Scientist: What stands out on this target surface, and what is already sitting against it?

Colleague: A glutamate on a helix, negatively charged and flanked by greasy side chains, so a binder has to satisfy charge and hydrophobicity side by side. The target is the S4 RNA-binding domain protein from Desulfolithobacter dissulfuricans, and the binder is a nanobody. Every verdict on binding here comes from a score computed on a modelled interface; neither the structures nor the outcomes are measured.

Target sequence: MEKCEQMEIREGYIELYKILKLQNLVASGGEAKYVISEGMVLVNGSVETRKRKKIVPGDRVEFAGHLIMVTPGWSAT

Starting nanobody: QVQLQESGGGLVQAGGSLRLSCAASGSISGAALRTWYRQAPGKQREWVATMKRDGKTNYASSVEGRFTLSRDNAKNTVYLQMNSLKPEDTAVYYCNLLIRAKMYWGQGTQVTVSS

Colleague: Numbering runs sequentially along each chain, not by an antibody scheme. The glutamate is target E31. The binder's third loop, CDR3, covers it: L98 packs against target E31, Y34 and V35, while the backbones of R100 and A101 hydrogen-bond to E31. M103 reaches target M40 and F63. CDR1 places A32 and L33 near target L25, V26, A27 and F63. CDR2 and framework W47 cover the edge around target E2, Q23, A64 and H66.

Scientist: Round one starts in and beside CDR2, with three substitutions together: T to A at position 50, N to F at position 58 and Y to N at position 59. What happens?

Colleague: The variant ranks far lower than the starting design, which remains the working design. T50 had a side-chain hydrogen bond to the backbone of target A64, and N58 had one to target H66; Y59 had no steady contact. The model no longer places the variant reliably. Losing polar partners at 50 and 58 may contribute, but the three changes can't be separated.

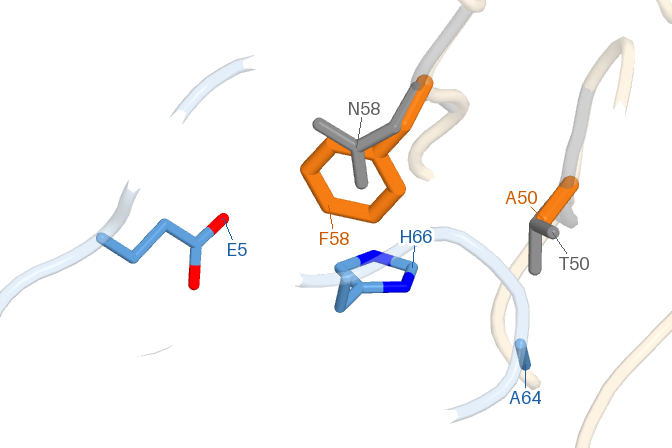
T50A and N58F, with the variant laid onto the earlier design's pose: old side chains in gray, new ones in orange, and target residues E5, A64 and H66 in blue. The close-ups each come from a single predicted structure, whose polar contacts are dashed; a bond that most other predictions lack is treated as absent in the text.

Scientist: Next, K to R at position 52, also in CDR2. Does the longer, still positive side chain serve as well?

Colleague: It is predicted to impair binding, so K52 stays. The lysine side chain hydrogen-bonds to the backbone of target Q23 and packs on N24 and H66. With arginine, no dependable placement emerges. Charge is unchanged, so the larger head group is the likelier problem.

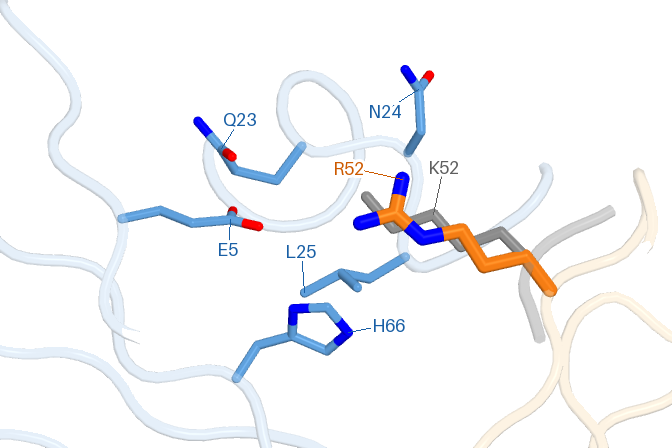
K52R, with target residues E5, Q23, N24, L25 and H66.

Scientist: Over to CDR1: A to S at position 32. What does a small hydroxyl do there?

Colleague: This one is expected to be a stronger binder, and S32 enters the working design. The alanine only packed on target V26 and A27. Serine still touches V26, and its side chain now hydrogen-bonds to the backbone of A27 and to E31. A small polar group probably suits this spot because it finds partners without needing much room.

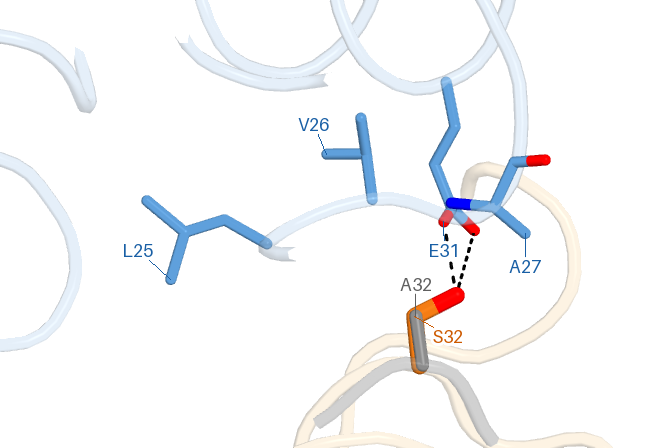
A32S, with target residues L25, V26, A27 and E31.

Scientist: With S32 in place, the next substitution is A to N at position 101 in CDR3, right by the glutamate.

Colleague: It ranks higher, and N101 is carried forward too. The contacts don't say why: the residue's backbone still hydrogen-bonds to target E31 and its side chain still packs there, while the alanine's touch on Y34 disappears.

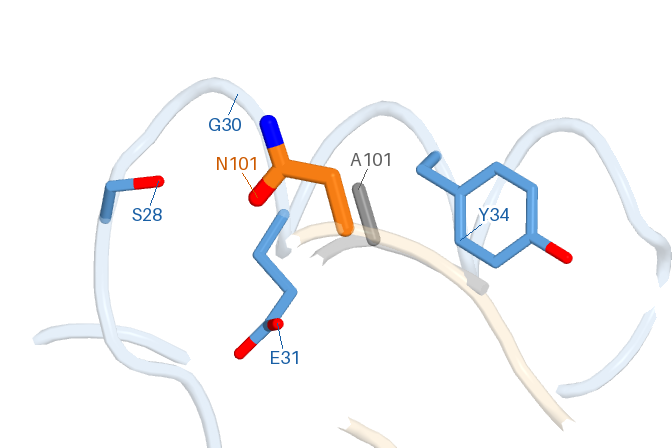
A101N, with target residues S28, G30, E31 and Y34.

Scientist: Now a triple: K to G at position 52, R to K at position 100 and K to I at position 102.

Colleague: Binding is predicted to be badly impaired, and the working design stands. Glycine has no side chain to replace K52's hydrogen bond to the backbone of target Q23 or its packing on H66, which fits the earlier setback at 52. R100 bonds to E31 through its backbone, and K102 only grazes E31 and Y34. Still, the pose is lost as a whole, so the blame can't be divided.

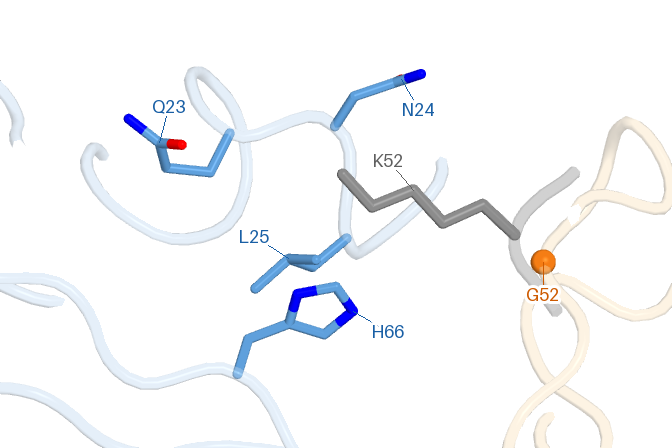
K52G, with target residues Q23, N24, L25 and H66.

Scientist: What about L to P at position 98, in the middle of CDR3?

Colleague: Far lower in the ranking, so L98 is kept. That leucine lies on target E31, Y34, V35 and F63, and the proline variant has no trustworthy pose. Proline is rigid and offers less greasy surface; either could upset the loop.

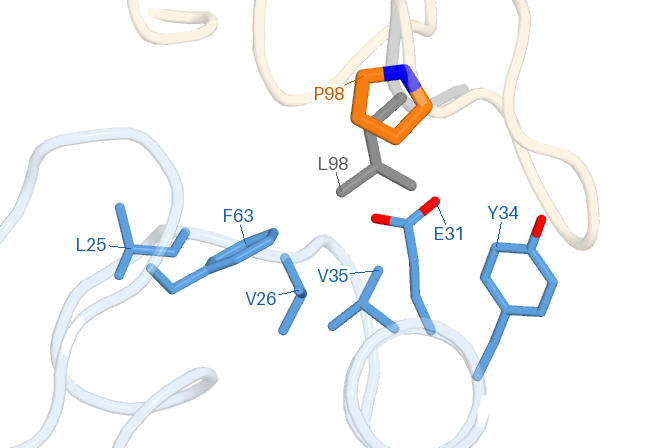
L98P, with the variant laid onto the earlier design's pose and target residues L25, V26, E31, Y34, V35 and F63.

Scientist: Back to 101, then: N to R, a positive charge beside a negative one.

Colleague: Despite the apparent logic, it is expected to be a weaker binder, and N101 remains. Arginine keeps the backbone hydrogen bond to target E31, packs on it, and adds packing on G30. No side-chain bond to the glutamate appears, so opposite charge alone earns nothing visible. The contacts leave the drop unexplained.

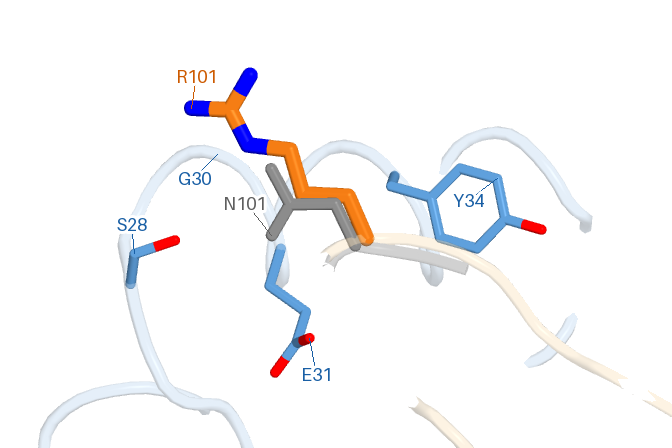
N101R, with target residues S28, G30, E31 and Y34.

Scientist: And I to L at position 99, next door?

Colleague: No real change: the two rank level, and I99 is kept. Either side chain makes only a marginal contact with target E31, so swapping similar greasy residues probably matters little.

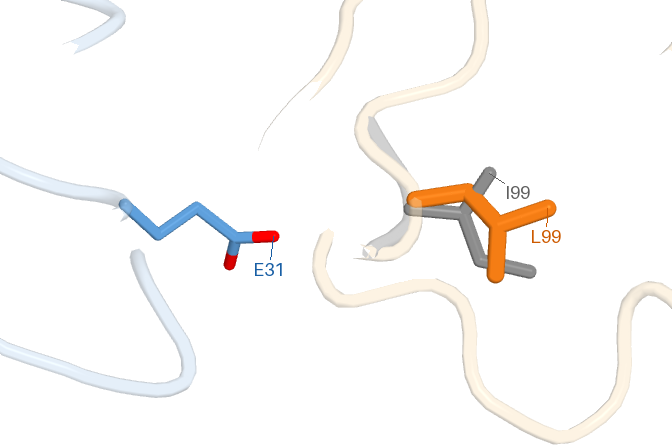
I99L, with target residue E31.

Scientist: Another triple follows: L to V at position 33, L to R at position 98 and N to G at position 101.

Colleague: This ranks far below the working design, which is unchanged. L33 had packed on target L25 and F63, L98 on its mostly greasy patch, and N101 on E31. No reliable pose survives. A charged arginine in place of L98 looks costly, but the other two changes may share the damage.

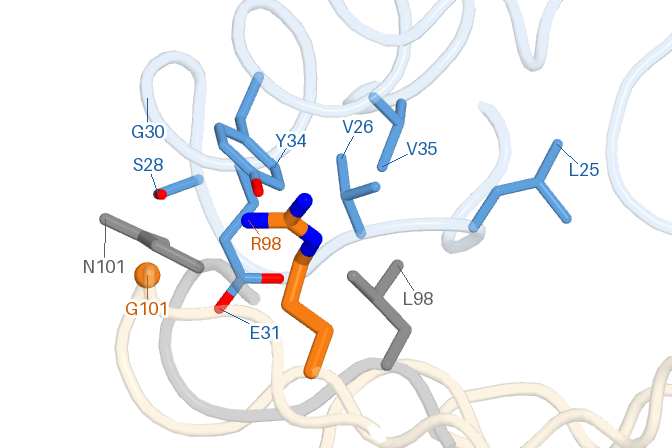
L98R and N101G, with target residues L25, V26, S28, G30, E31, Y34 and V35.

Scientist: Suppose position 98 stays greasy but shrinks: L to V.

Colleague: Predicted binding is about the same, so the leucine stays. Valine keeps target E31 and V35 but gives up Y34 and F63. Elsewhere, binder Y37 gains M40, and the N101 side chain bonds to S28 and to the backbone of E31, while CDR2 loses contacts with Q23 and H66. Those gains and losses may offset each other.

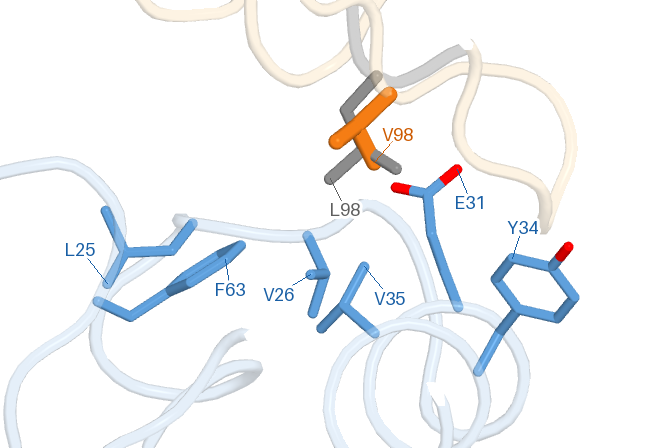
L98V, with target residues L25, V26, E31, Y34, V35 and F63.

Scientist: The next round combines R to M at position 34, I to L at position 99 and N to A at position 101.

Colleague: It is predicted to impair binding, and none of the three is adopted. Alanine at 101 regains packing on target Y34 and keeps its backbone bond to E31, yet the ranking falls. That agrees with the earlier gain from A to N. I99L was neutral alone, but R34M, at a position without steady contact, is untested by itself, so some doubt remains.

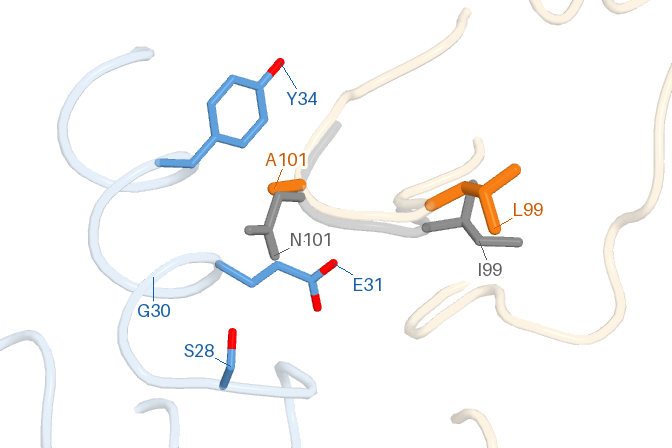
N101A and I99L, with target residues S28, G30, E31 and Y34.

Scientist: Does an aromatic work at 98? The substitution is L to Y.

Colleague: It ranks far lower, and L98 holds its place. The leucine's contacts with target E31, Y34, V35 and F63 give way to an uncertain pose. Tyrosine is bulkier and carries a polar hydroxyl, so it may not fit where leucine and valine do.

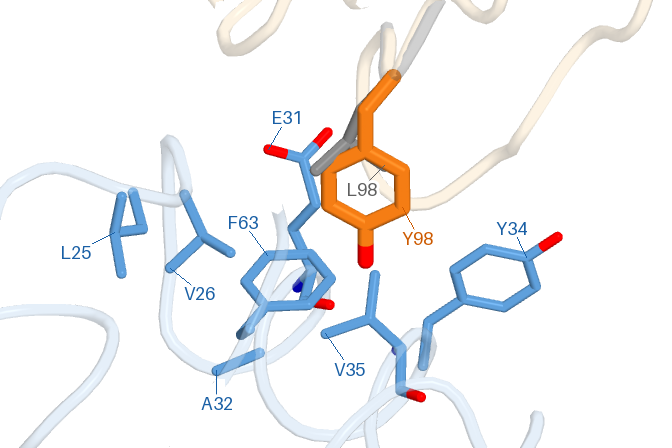
L98Y, with the variant laid onto the earlier design's pose and target residues L25, V26, E31, A32, Y34, V35 and F63.

Scientist: Then three at once: Y to R at position 59, L to N at position 98 and I to L at position 99.

Colleague: A much weaker binder is expected, so the working design carries on. Asparagine at 98 would set a polar group against target V35 and F63, a plausible cause. But Y59, which just brushes target E2, changes too, and the pose is unreliable throughout.

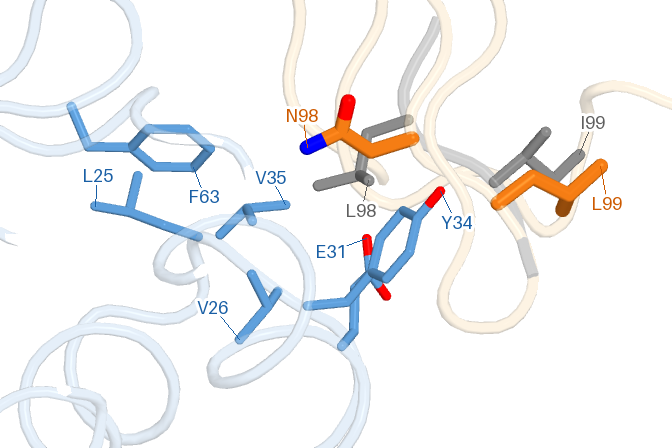
L98N and I99L, with target residues L25, V26, E31, Y34, V35 and F63.

Scientist: Taking position 59 alone, what does Y to H do?

Colleague: Nothing of note; it ranks alongside the working design, which keeps Y59. The tyrosine's faint contact with target E2 vanishes, and so little was there that its loss probably costs little.

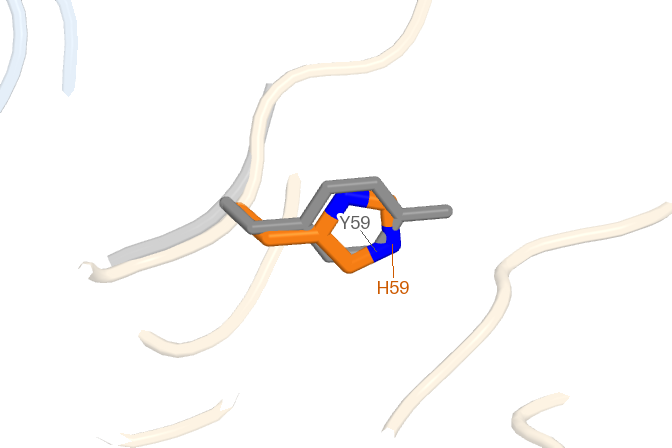
Y59H, with no target residue close enough to be drawn.

Scientist: At the far end of CDR3, consider M to L at position 103.

Colleague: Predicted binding holds steady, and M103 is retained. Both residues hydrogen-bond to target Y34 through their backbone and pack on Y34 and M40. Leucine trades F63 for E38, and binder W105 picks up M40. One flexible greasy side chain seems to stand in for another.

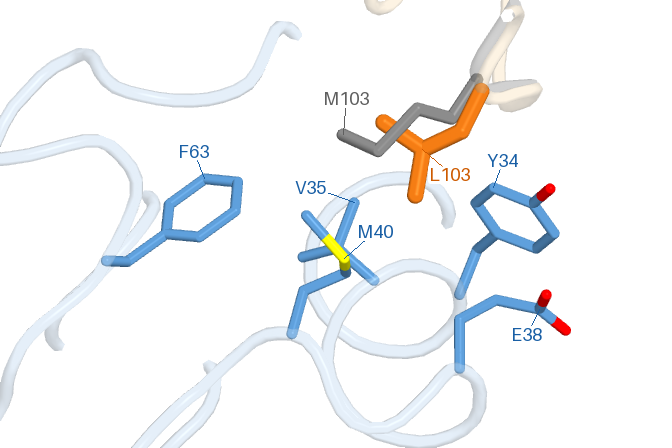
M103L, with target residues Y34, V35, E38, M40 and F63.

Scientist: Now R to A at position 34, K to S at position 56 and M to F at position 103, all together.

Colleague: The trio is predicted to improve binding, and all three substitutions join the working design. Positions 34 and 56 have no steady contact before or after. Phenylalanine keeps everything M103 touched and adds target V35 and E38, though CDR2 loses some contact with H66. The broader aromatic surface may help, but no round isolates it.

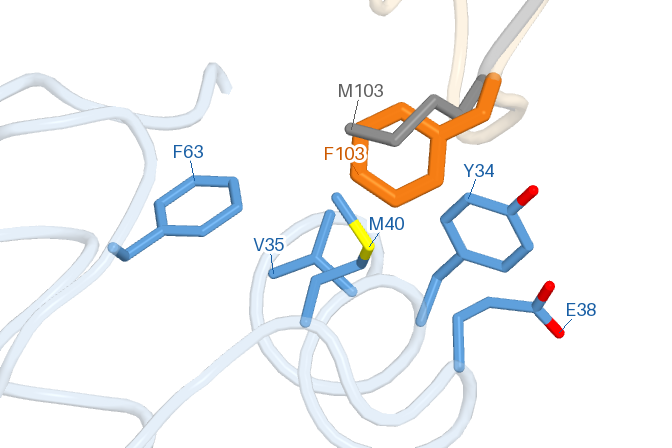
M103F, with target residues Y34, V35, E38, M40 and F63.

Scientist: Position 101 again, this time N to H.

Colleague: It falls far down the ranking, so N101 stays. Oddly, histidine shows more contacts: side-chain bonds to target S28 and to the backbone of E31, plus packing on G30. The backbone bond from R100 to E31 is lost, but that hardly seems enough to explain so large a drop.

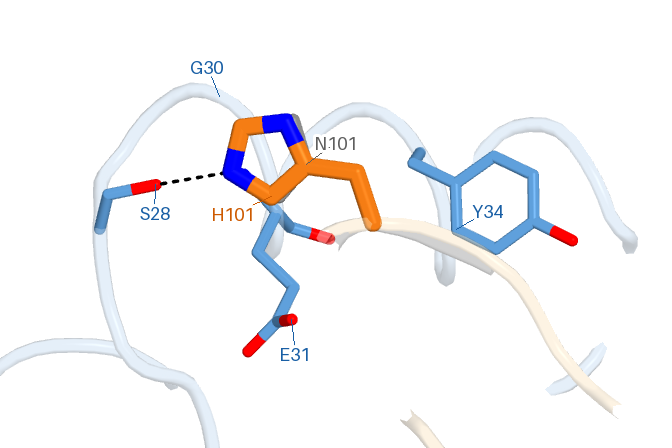
N101H, with target residues S28, G30, E31 and Y34.

Scientist: If an aromatic sits at 103, what about a larger one, F to W?

Colleague: Binding is predicted to suffer badly, and F103 remains. Phenylalanine packs on target Y34, V35, E38, M40 and F63; with tryptophan the model finds no secure arrangement. The extra bulk is the simplest suspect.

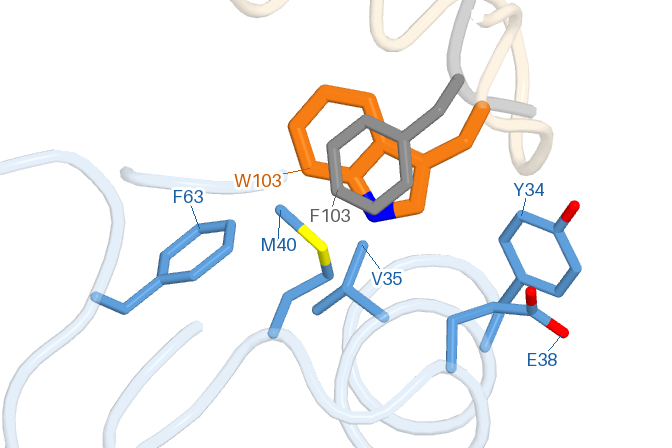
F103W, with target residues Y34, V35, E38, M40 and F63.

Scientist: And S to A at position 32, taking the hydroxyl away again?

Colleague: The variant ranks far lower, so the serine stays. Alanine cannot make the side-chain hydrogen bonds to target E31 and the backbone of A27, and the pose becomes uncertain. This mirrors the earlier gain from the reverse change.

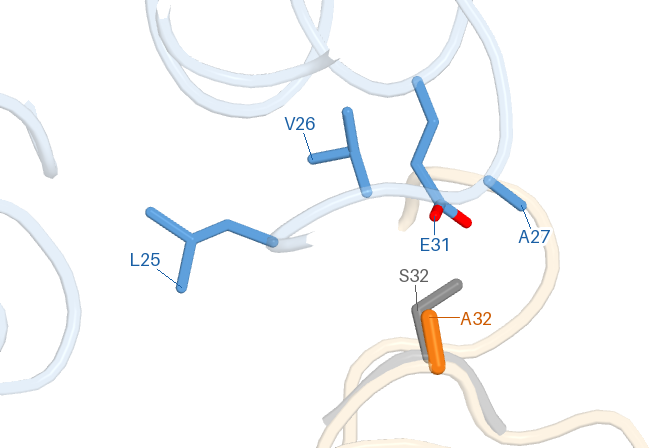
S32A, with the variant laid onto the earlier design's pose and target residues L25, V26, A27 and E31.

Scientist: Where does that leave the working design?

Colleague: With five substitutions: A32S, R34A, K56S, A101N and M103F. It is the best overall and ranks far above the starting nanobody, with a confidently modelled interface.

Final design: QVQLQESGGGLVQAGGSLRLSCAASGSISGASLATWYRQAPGKQREWVATMKRDGSTNYASSVEGRFTLSRDNAKNTVYLQMNSLKPEDTAVYYCNLLIRNKFYWGQGTQVTVSS

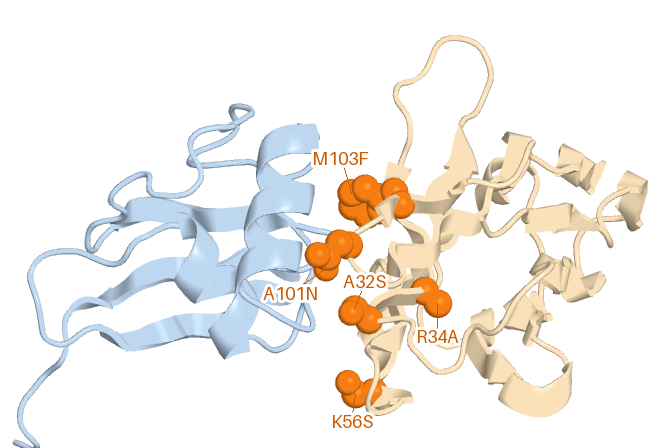
The whole final complex, with the target in pale blue, the binder in pale orange, and the side chains that differ from the start as orange spheres.

Scientist: So what does this target want from a binder?

Colleague: The predictions favor a CDR3 that lays greasy side chains beside E31 while its backbone bonds to that glutamate. Binder position 98 wants a mid-sized aliphatic: leucine and valine rank level, proline and tyrosine fail alone, and arginine and asparagine fail only in combinations. Position 103 wants a greasy residue that fills the space by target M40 and F63. Methionine and leucine serve equally, phenylalanine looks better though it arrived with two other changes, and tryptophan is too much.

Scientist: And the polar positions?

Colleague: Position 32 favors serine, small and able to hydrogen-bond, over alanine. Position 101 favors asparagine; alanine, arginine and histidine all rank lower, and extra contacts there are no guide. Position 52 favors lysine, with arginine worse and glycine failing in company. T50 and N58 look worth keeping for their polar contacts, though they were changed only together. L33 was changed only in a combination and W47 never, so their packing is a reason for caution, not proof. Positions 59 and 99 tolerate the mild swaps tried alone. Above all, avoid bulk, rigidity or charge where the target offers a snug greasy patch, and don't assume that a positive charge near E31 will pay.